# Shaping a minibinder for human C11orf68

The target is the human UPF0696 protein C11orf68. Its site combines helical surfaces with neighbouring loops, offering alanines and methionines amid charged and polar side chains.

Target sequence: EDGFTAEHLAAEAMAADMDPWLVFDARTTPATELDAWLAKYPPSQVTRYGDPGSPNSEPVGWIAVYGQGYSPNSGDVQGLQAAWEALQTSGRPITPGTLRQLAITHHVLSGKWLMHLAPGFKLDHAWAGIARAVVEGQLQVAKVSPRAKEGGRQVICVYTDDFTDRLGVLEADSAIRAAGIKCLLTYKPDVYTYLGIYRANRWHLCPTLYESRFQLGGSARGSRVLDRANNVELT

Starting binder, 103 residues: GSRELKREVRELILKAWLLIFKAMELADKGDVSEAIQVLREAADLFQEAAKLAQKAGDPEMAIKALEMAAWVLEWIAKLLERQGKPDEAKQAKERAEQIKEKE

Structure prediction before any mutation:
């Protein structure tokens, strides 16, 4: 149903965060075991609720790969939320710069590149490329949604540790492209999620900070990146 | 059976998250009293989900659902303080603390 898409998908993602994850953790697992793990748990076949015939018998919220350098983000989310509430009552203008400063002050700096792919070989191939890039150290951490019972596109999230570090975000985009990914990518800082700021908000904030489009040719970058907040091409 | 109960748990959790998003929208519009009412329903759904998760043999989900209920109740308390209702805010905080102690 038409009113079912954005809000329901967001709720499903939050509920998935609460279920167990299937994780390949390069900090504790040898890289030589990655290919077997990928073959055992292709995202097009791992089911959200443990359907009969799937490789998992229990619900799975996300499939994830952690790189050698992965460190869990321990930013001050409670302090961030409190400062946000105080700011809303202060009368001061709320702008993208306001959110950036709150994120810096409270060390909630993570963000993610997102890609949406239909279930099947292309999704499994893209995920395998991303997972290898994480284990090899070009990326830090990634996750992919399992197959939903009803079907539809699945999402791969590739995290970066600091959305204010533009060069680091662009380097992650380049590493994604080097893994052979040609679809549209969008980048969203986690601070917007923790503050409940989605596409439709009264401050007209844009939670999608960047868009990346594959660019055919000999360019060393391999993509064209647009800054959505300022409508400015960065590449 | 156990599989059916685990599915019901996920349905309750999904409903609770939809109510959270509705409450965020209501609070953004200034409809704070209605947002609080919707959040109370979300907290109740998380607690119901926790009870069913325990019955289904999923104690880790039960703990996570209780943590969400407590988080929602703490949010309710903050909204009540903004409305100048500190006694009601204290009651919501106490309910949240009781839930945390069960962990």
């Amino acid at each position: 149903e038409d009113g079912f898409t954005a809000e329901h998908l967001a709720a499903e993602a939050m509920a998935a965060d609460m279920d167990p994850w299937l994780v390949f953790d390069a900090r504790t697992t040898p890289a030589t075991e990655l290919d077997a793990w990928l073959a055992k748990y292709p995202p097009s076949q791992v089911t959200r609720y443990g359907d009969p015939g799937s490789p998992n018998s229990e619900p799975v919220g996300w499939i994830a790969v952690y790189g050698q350098g992965y460190s869990p983000n321990s930013g001050d989310v409670q302090g961030l939320q409190a400062a946000w509430e105080a700011l809303q009552t202060s009368g001061r203008p709320i702008t993208p710069g306001t959110l950036r400063q709150l994120a810096i002050t409270h060390h909630v700096l993570s963000g993610k590149w997102l890609m949406h792919l239909a279930p099947g070989f292309k999704l499994d191939h893209a995920w395998a490329g991303i997972a290898r890039a994480v284990v090899e150290g070009q990326l830090q951490v990634a996750k992919v949604s399992p197959r939903a019972k009803e079907g539809g596109r699945q999402v791969i999230c590739v995290y970066t540790d600091d959305f204010t570090d533009r060069l680091g975000v662009l380097e992650a985009d380049s590493a994604i492209r080097a893994a052979g990914i040609k679809c549209l990518l969008t980048y969203k800082p986690d601070v917007y999620t923790y503050l409940g700021i989605y596409r439709a908000n009264r401050w007209h904030l844009c939670p999608t900070l960047y868009e990346s489009r594959f660019q055919l040719g000999g360019s060393a970058r391999g993509s064209r990146v647009l800054d959505r907040a300022n409508n400015v091409e960065l590449t | 059976g156990s599989r059916e109960l685990k599915r019901e748990v996920r349905e309750l959790i999904l409903k609770a998250w939809l109510l959270i998003f509705k409450a965020m929208e209501l609070a953004d519009k200034g409809d704070v009293s209605e947002a609080i009412q919707v959040l109370r329903e979300a907290a109740d759904l998380f607690q119901e989900a926790a009870k069913l998760a325990q019955k289904a043999g999923d104690p880790e989900m039960a703990i996570k659902a209780l943590e969400m209920a407590a988080w929602v109740l703490e949010w309710i308390a903050k909204l009540l303080e903004r409305q100048g209702k500190p006694d009601e805010a204290k009651q919501a905080k106490e309910r949240a603390e009781q839930i945390k102690e069960k962990e």

All structures and outcomes here are computed predictions, and none is an assay result.

Initially, the binder's first helix lays Ile13, Leu14, Trp17, Leu18 and Phe21 along the target helix bearing Ala11 and Met18. Every swap below is made in the binder, on the best design so far.

## Lys22Ser + Met61Asn

Problem: What do smaller polar residues in the first and third helices do?

Solution: Predicted affinity decreases sharply, and the binder cannot be placed reliably. Binder Lys22 had no stable contact, whereas Met61 rested against target Met18 and Asp19. Losing that packing is a plausible cause, though neither swap is tested alone.

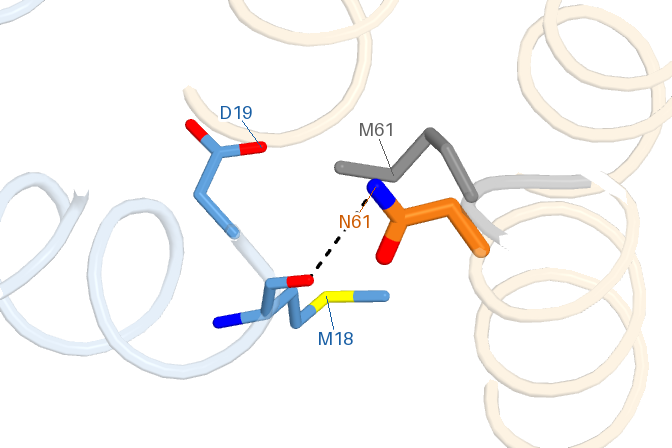
Met61Asn beside target Met18 and Asp19, with the old side chain gray, the new one orange and target residues blue. Each close-up shows one of several predicted models, with close polar atoms joined by dashes; the text counts only contacts that most of the models share.

## Glu11Tyr + Lys78Arg

Problem: How does a first-helix tyrosine fare with a third-helix arginine?

Solution: This design scores far below the start, with no dependable binding geometry. Binder Glu11 had no lasting contact and Lys78 only grazed target Glu85, so the contacts leave the drop unexplained.

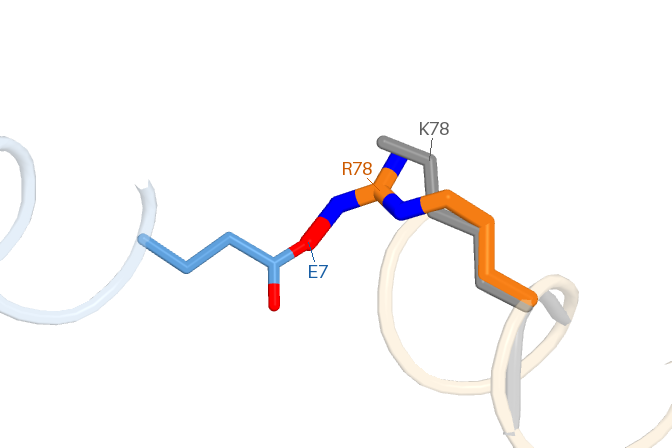
Lys78Arg and target Glu7, with the old binder overlaid on the new pose.

## Glu74Ala + Lys78Arg

Problem: What if that arginine accompanies an alanine one turn away?

Solution: Predicted affinity increases, and both swaps carry forward. Binder position 74 has no stable contact either way, but Arg78 now lies against target Ala82 and forms a salt bridge with Glu85. That charge pairing may explain the gain, and Glu11Tyr becomes the likelier cause of the previous drop.

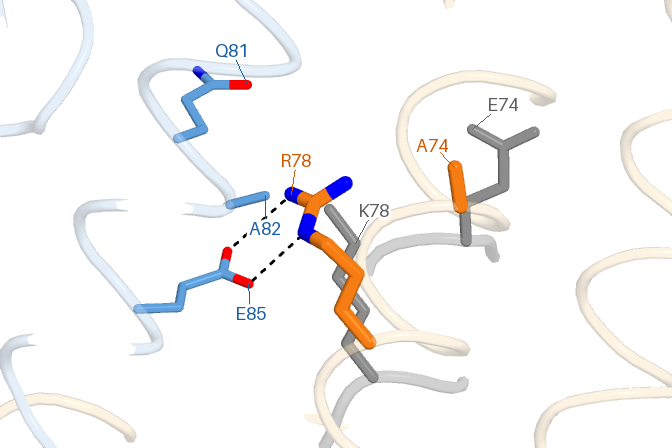
Glu74Ala + Lys78Arg with target Gln81, Ala82 and Glu85.

## Arg7Gln + Ala74Glu

Problem: What follows from removing a first-helix positive charge and restoring the glutamate?

Solution: The modelled interface deteriorates slightly, so neither swap stays. Binder Arg7 leaned on target Tyr49, a contact the shorter glutamine lacks. Its loss may outweigh the new hydrogen bond from binder Glu74 to target Gln78.

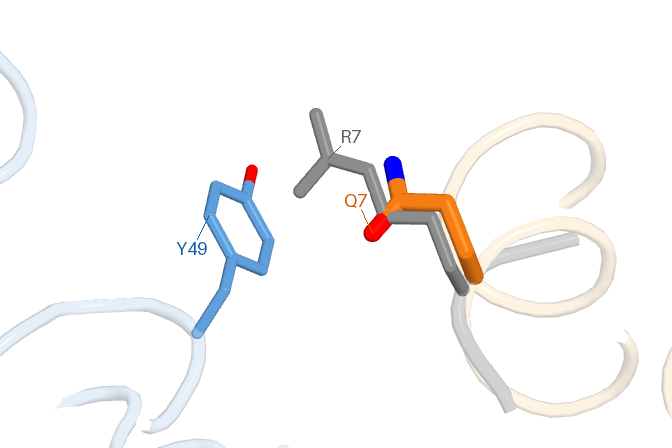
Arg7Gln with target Tyr49.

## Phe46Met + Ala74Glu

Problem: How does a flexible chain compare with a second-helix ring, alongside the glutamate?

Solution: The pair scores slightly below the best design so far and is dropped. Either residue at binder position 46 touches target Met18, while binder Glu74 only brushes target Gln78. The contacts offer no clear explanation.

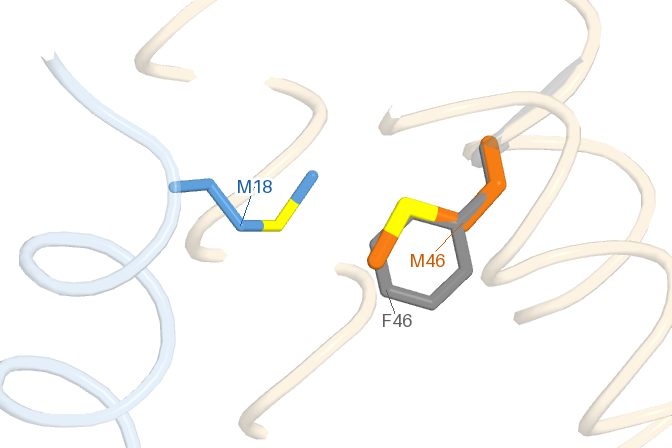
Phe46Met with target Met18.

## Glu67Gln + Ala74Glu

Problem: Does moving a negative charge along the third helix matter?

Solution: Predicted affinity is essentially unchanged, and the swaps are set aside. Binder position 67 engages nothing consistently in either form. Glu74 again hydrogen-bonds to target Gln78, apparently for little net benefit.

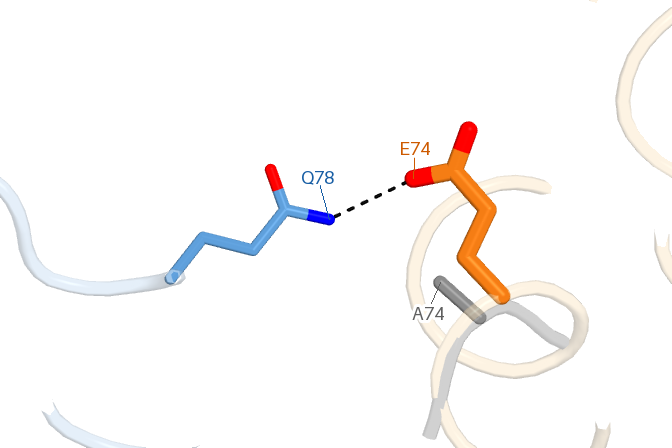
Ala74Glu with target Gln78.

## Trp17Phe + Glu25Pro

Problem: What do a smaller ring and a proline do in the first helix?

Solution: Predicted affinity decreases, and both are discarded. Binder Phe17 keeps tryptophan's target partners, Ala11, Met14, Ala15 and Met18, and Pro25 removes a like charge near target Glu7. However, other packing disappears, including binder Phe46 against target Met18. Proline may distort the helix, or the smaller ring may fill the space less well.

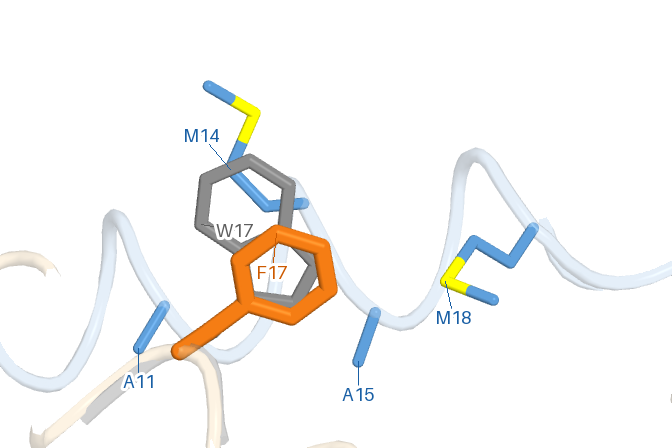
Trp17Phe with target Ala11, Met14, Ala15 and Met18.

## Ala74Glu + Arg78Met

Problem: What happens when the third helix gains an acid and loses a base?

Solution: The modelled interface deteriorates, so the swaps are not kept. Binder Met78 still touches target Ala82 but cannot form arginine's salt bridge with Glu85. Other designs with Ala74Glu lose little or nothing, which suggests that the bridge matters.

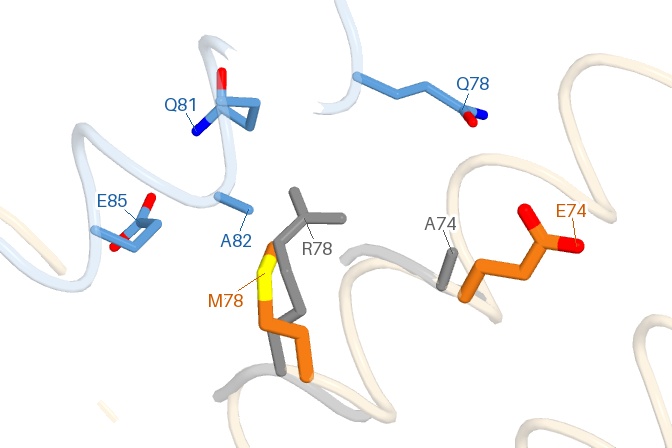
Ala74Glu + Arg78Met with target Gln78, Gln81, Ala82 and Glu85.

## Met24Tyr + Ala74Glu

Problem: How does the glutamate fare with a tyrosine late in the first helix?

Solution: Predicted affinity increases slightly, making this the best design so far. Binder Met24 only skimmed the target, whereas Tyr24 rests on target Leu195 and Gly196 and hydrogen-bonds to the Tyr194 backbone. A ring tipped with a hydroxyl may suit this helix end, though binder Glu74 also bonds to target Gln78.

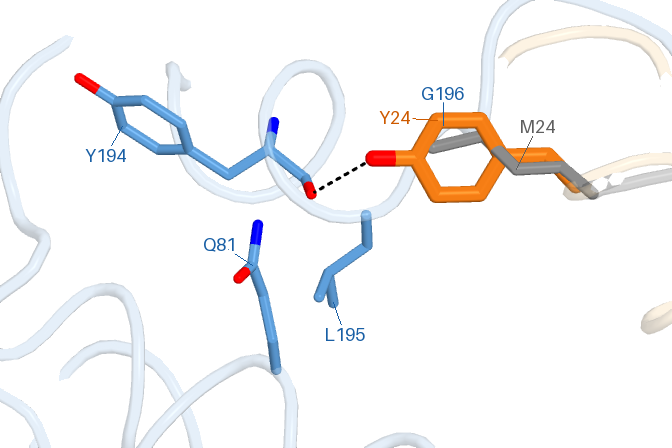
Met24Tyr with target Gln81, Tyr194, Leu195 and Gly196.

## Tyr24Met + Lys29Gln

Problem: What if methionine returns and a nearby lysine becomes neutral?

Solution: The result scores slightly below the best design so far, which stands. Binder Met24 loses tyrosine's hydrogen bond and close packing, while position 29 has no regular partner before or after. The lost tyrosine contacts are the likelier cause.

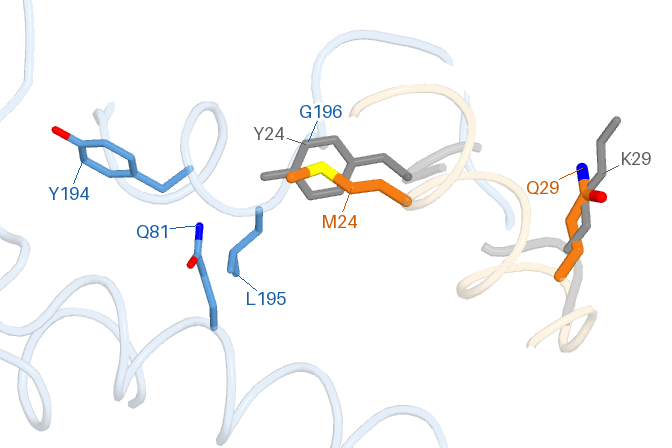
Tyr24Met + Lys29Gln with target Gln81, Tyr194, Leu195 and Gly196.

## Tyr24Met + Asp28Asn

Problem: What if methionine instead returns with an amide replacing an acid?

Solution: Predicted affinity holds about level, and the pair is not adopted. Binder Asn28 gives up aspartate's salt bridge to target Arg202 but hydrogen-bonds to target Trp84, Gln88 and the backbone of Leu195 and Gly196. An amide both donates and accepts hydrogen bonds, and this network may offset the missing tyrosine.

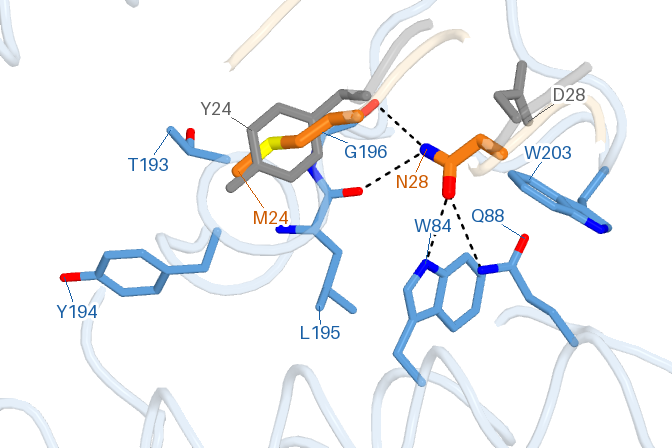
Tyr24Met + Asp28Asn with target residues including Trp84, Gln88, Leu195 and Gly196.

## Tyr24Met + Asp28Asn + Trp71Met + Pro86Glu

Problem: How does that pair combine with swaps in the third and fourth helices?

Solution: The design roughly ties the best design so far, which remains in place. Binder Asn28 repeats its network. Trp71 packed against and hydrogen-bonded to target Gln81, whereas Met71 merely grazes target Gln78, so the ring appears dispensable here. Binder position 86 makes no sustained contact either way.

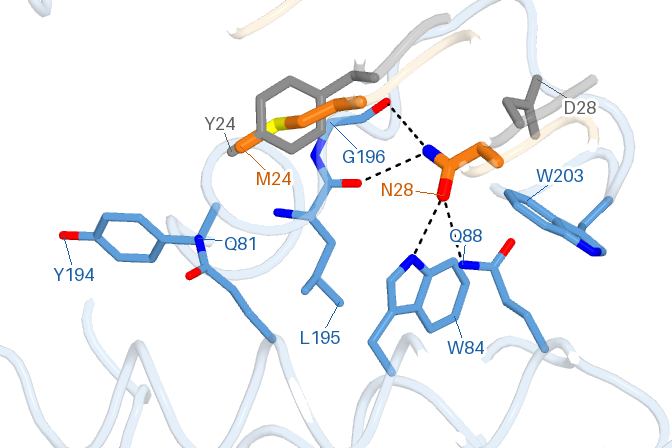
Tyr24Met + Asp28Asn with target residues including Gln81, Trp84, Gln88 and Trp203.

## Asp28Trp

Problem: What does a large aromatic do at binder position 28?

Solution: Predicted affinity barely moves, and aspartate stays. Tryptophan loses the salt bridge to target Arg202, keeps the backbone hydrogen bond, and spreads over target Gly196, Ile197, Asn201 and Trp203. Broader packing seems to balance the lost charge pair.

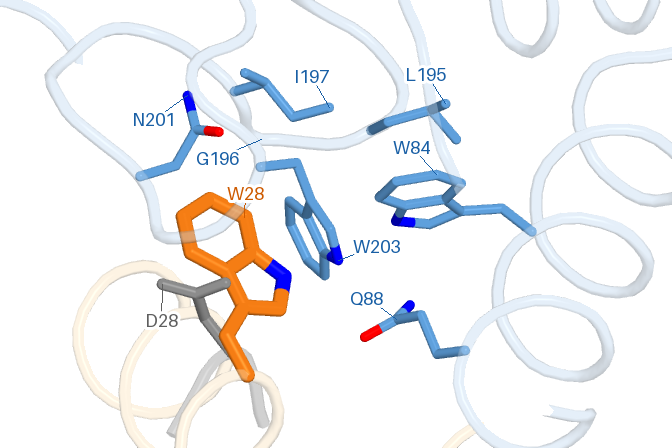
Asp28Trp with target residues including Gly196, Ile197, Asn201 and Trp203.

## Tyr24Met + Ala27Ser + Asp28Asn + Trp71Met

Problem: What happens when a serine joins the asparagine and both methionines?

Solution: The modelled interface improves slightly, and all four swaps are kept. Binder Asn28 makes its hydrogen-bond network, and Met24 settles against target Leu195 and Gly196. This differs from the earlier four-swap design only in having Ser27 and retaining Pro86. Serine, like alanine, hardly reaches target Gln88, so its contacts do not explain the edge.

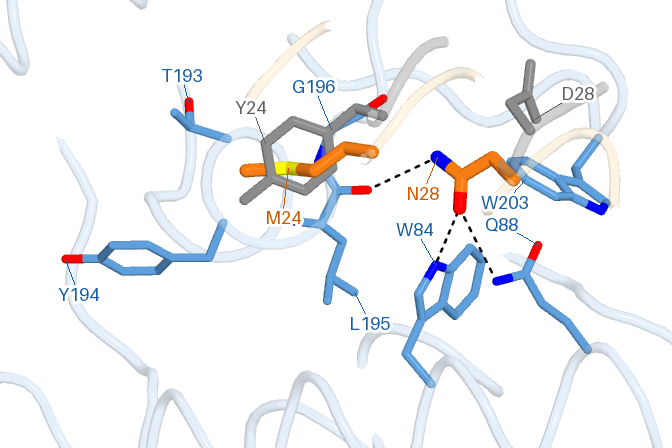
Tyr24Met + Asp28Asn with target residues including Trp84, Gln88, Leu195 and Trp203.

## What this target wants

That last design is the best overall and scores far above the start. Its net changes are Ala27Ser + Asp28Asn + Trp71Met + Lys78Arg.

Final binder: GSRELKREVRELILKAWLLIFKAMELSNKGDVSEAIQVLREAADLFQEAAKLAQKAGDPEMAIKALEMAAMVLEWIARLLERQGKPDEAKQAKERAEQIKEKE

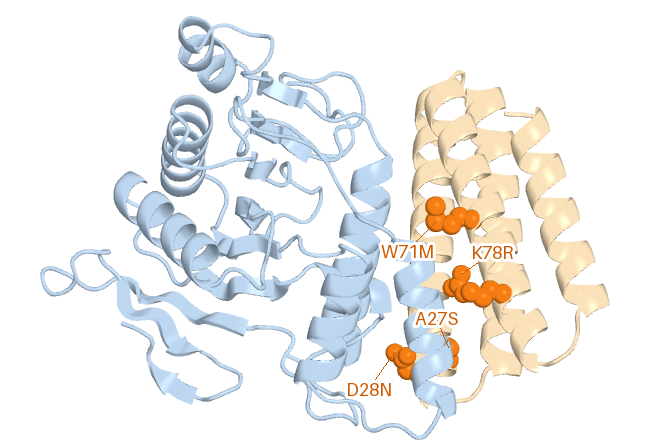
The final complex, with the target pale blue, the binder pale orange and side chains that differ from the start as orange spheres.

The predictions favor a hydrophobic first-helix face, with binder Ile13, Leu14, Trp17, Leu18 and Phe21 covering the target helix around Ala11 and Ala15. Binder Phe46, Met61, Lys64 and Met68 surround target Met18, while binder Lys6 and Arg10 pair with target Glu58 and Asp19. Most of these positions are never varied, so their roles are inferred from contacts.

The predictions also favor arginine at binder position 78, facing target Glu85. Binder position 28 tolerates an acid, an amide or a large ring, and methionine at 24 keeps pace with tyrosine when Asn28 accompanies it.

Judging from paired swaps, the predictions argue against a short polar residue at binder position 61, tyrosine at 11, an uncharged chain at 78, and phenylalanine at 17 combined with proline at 25.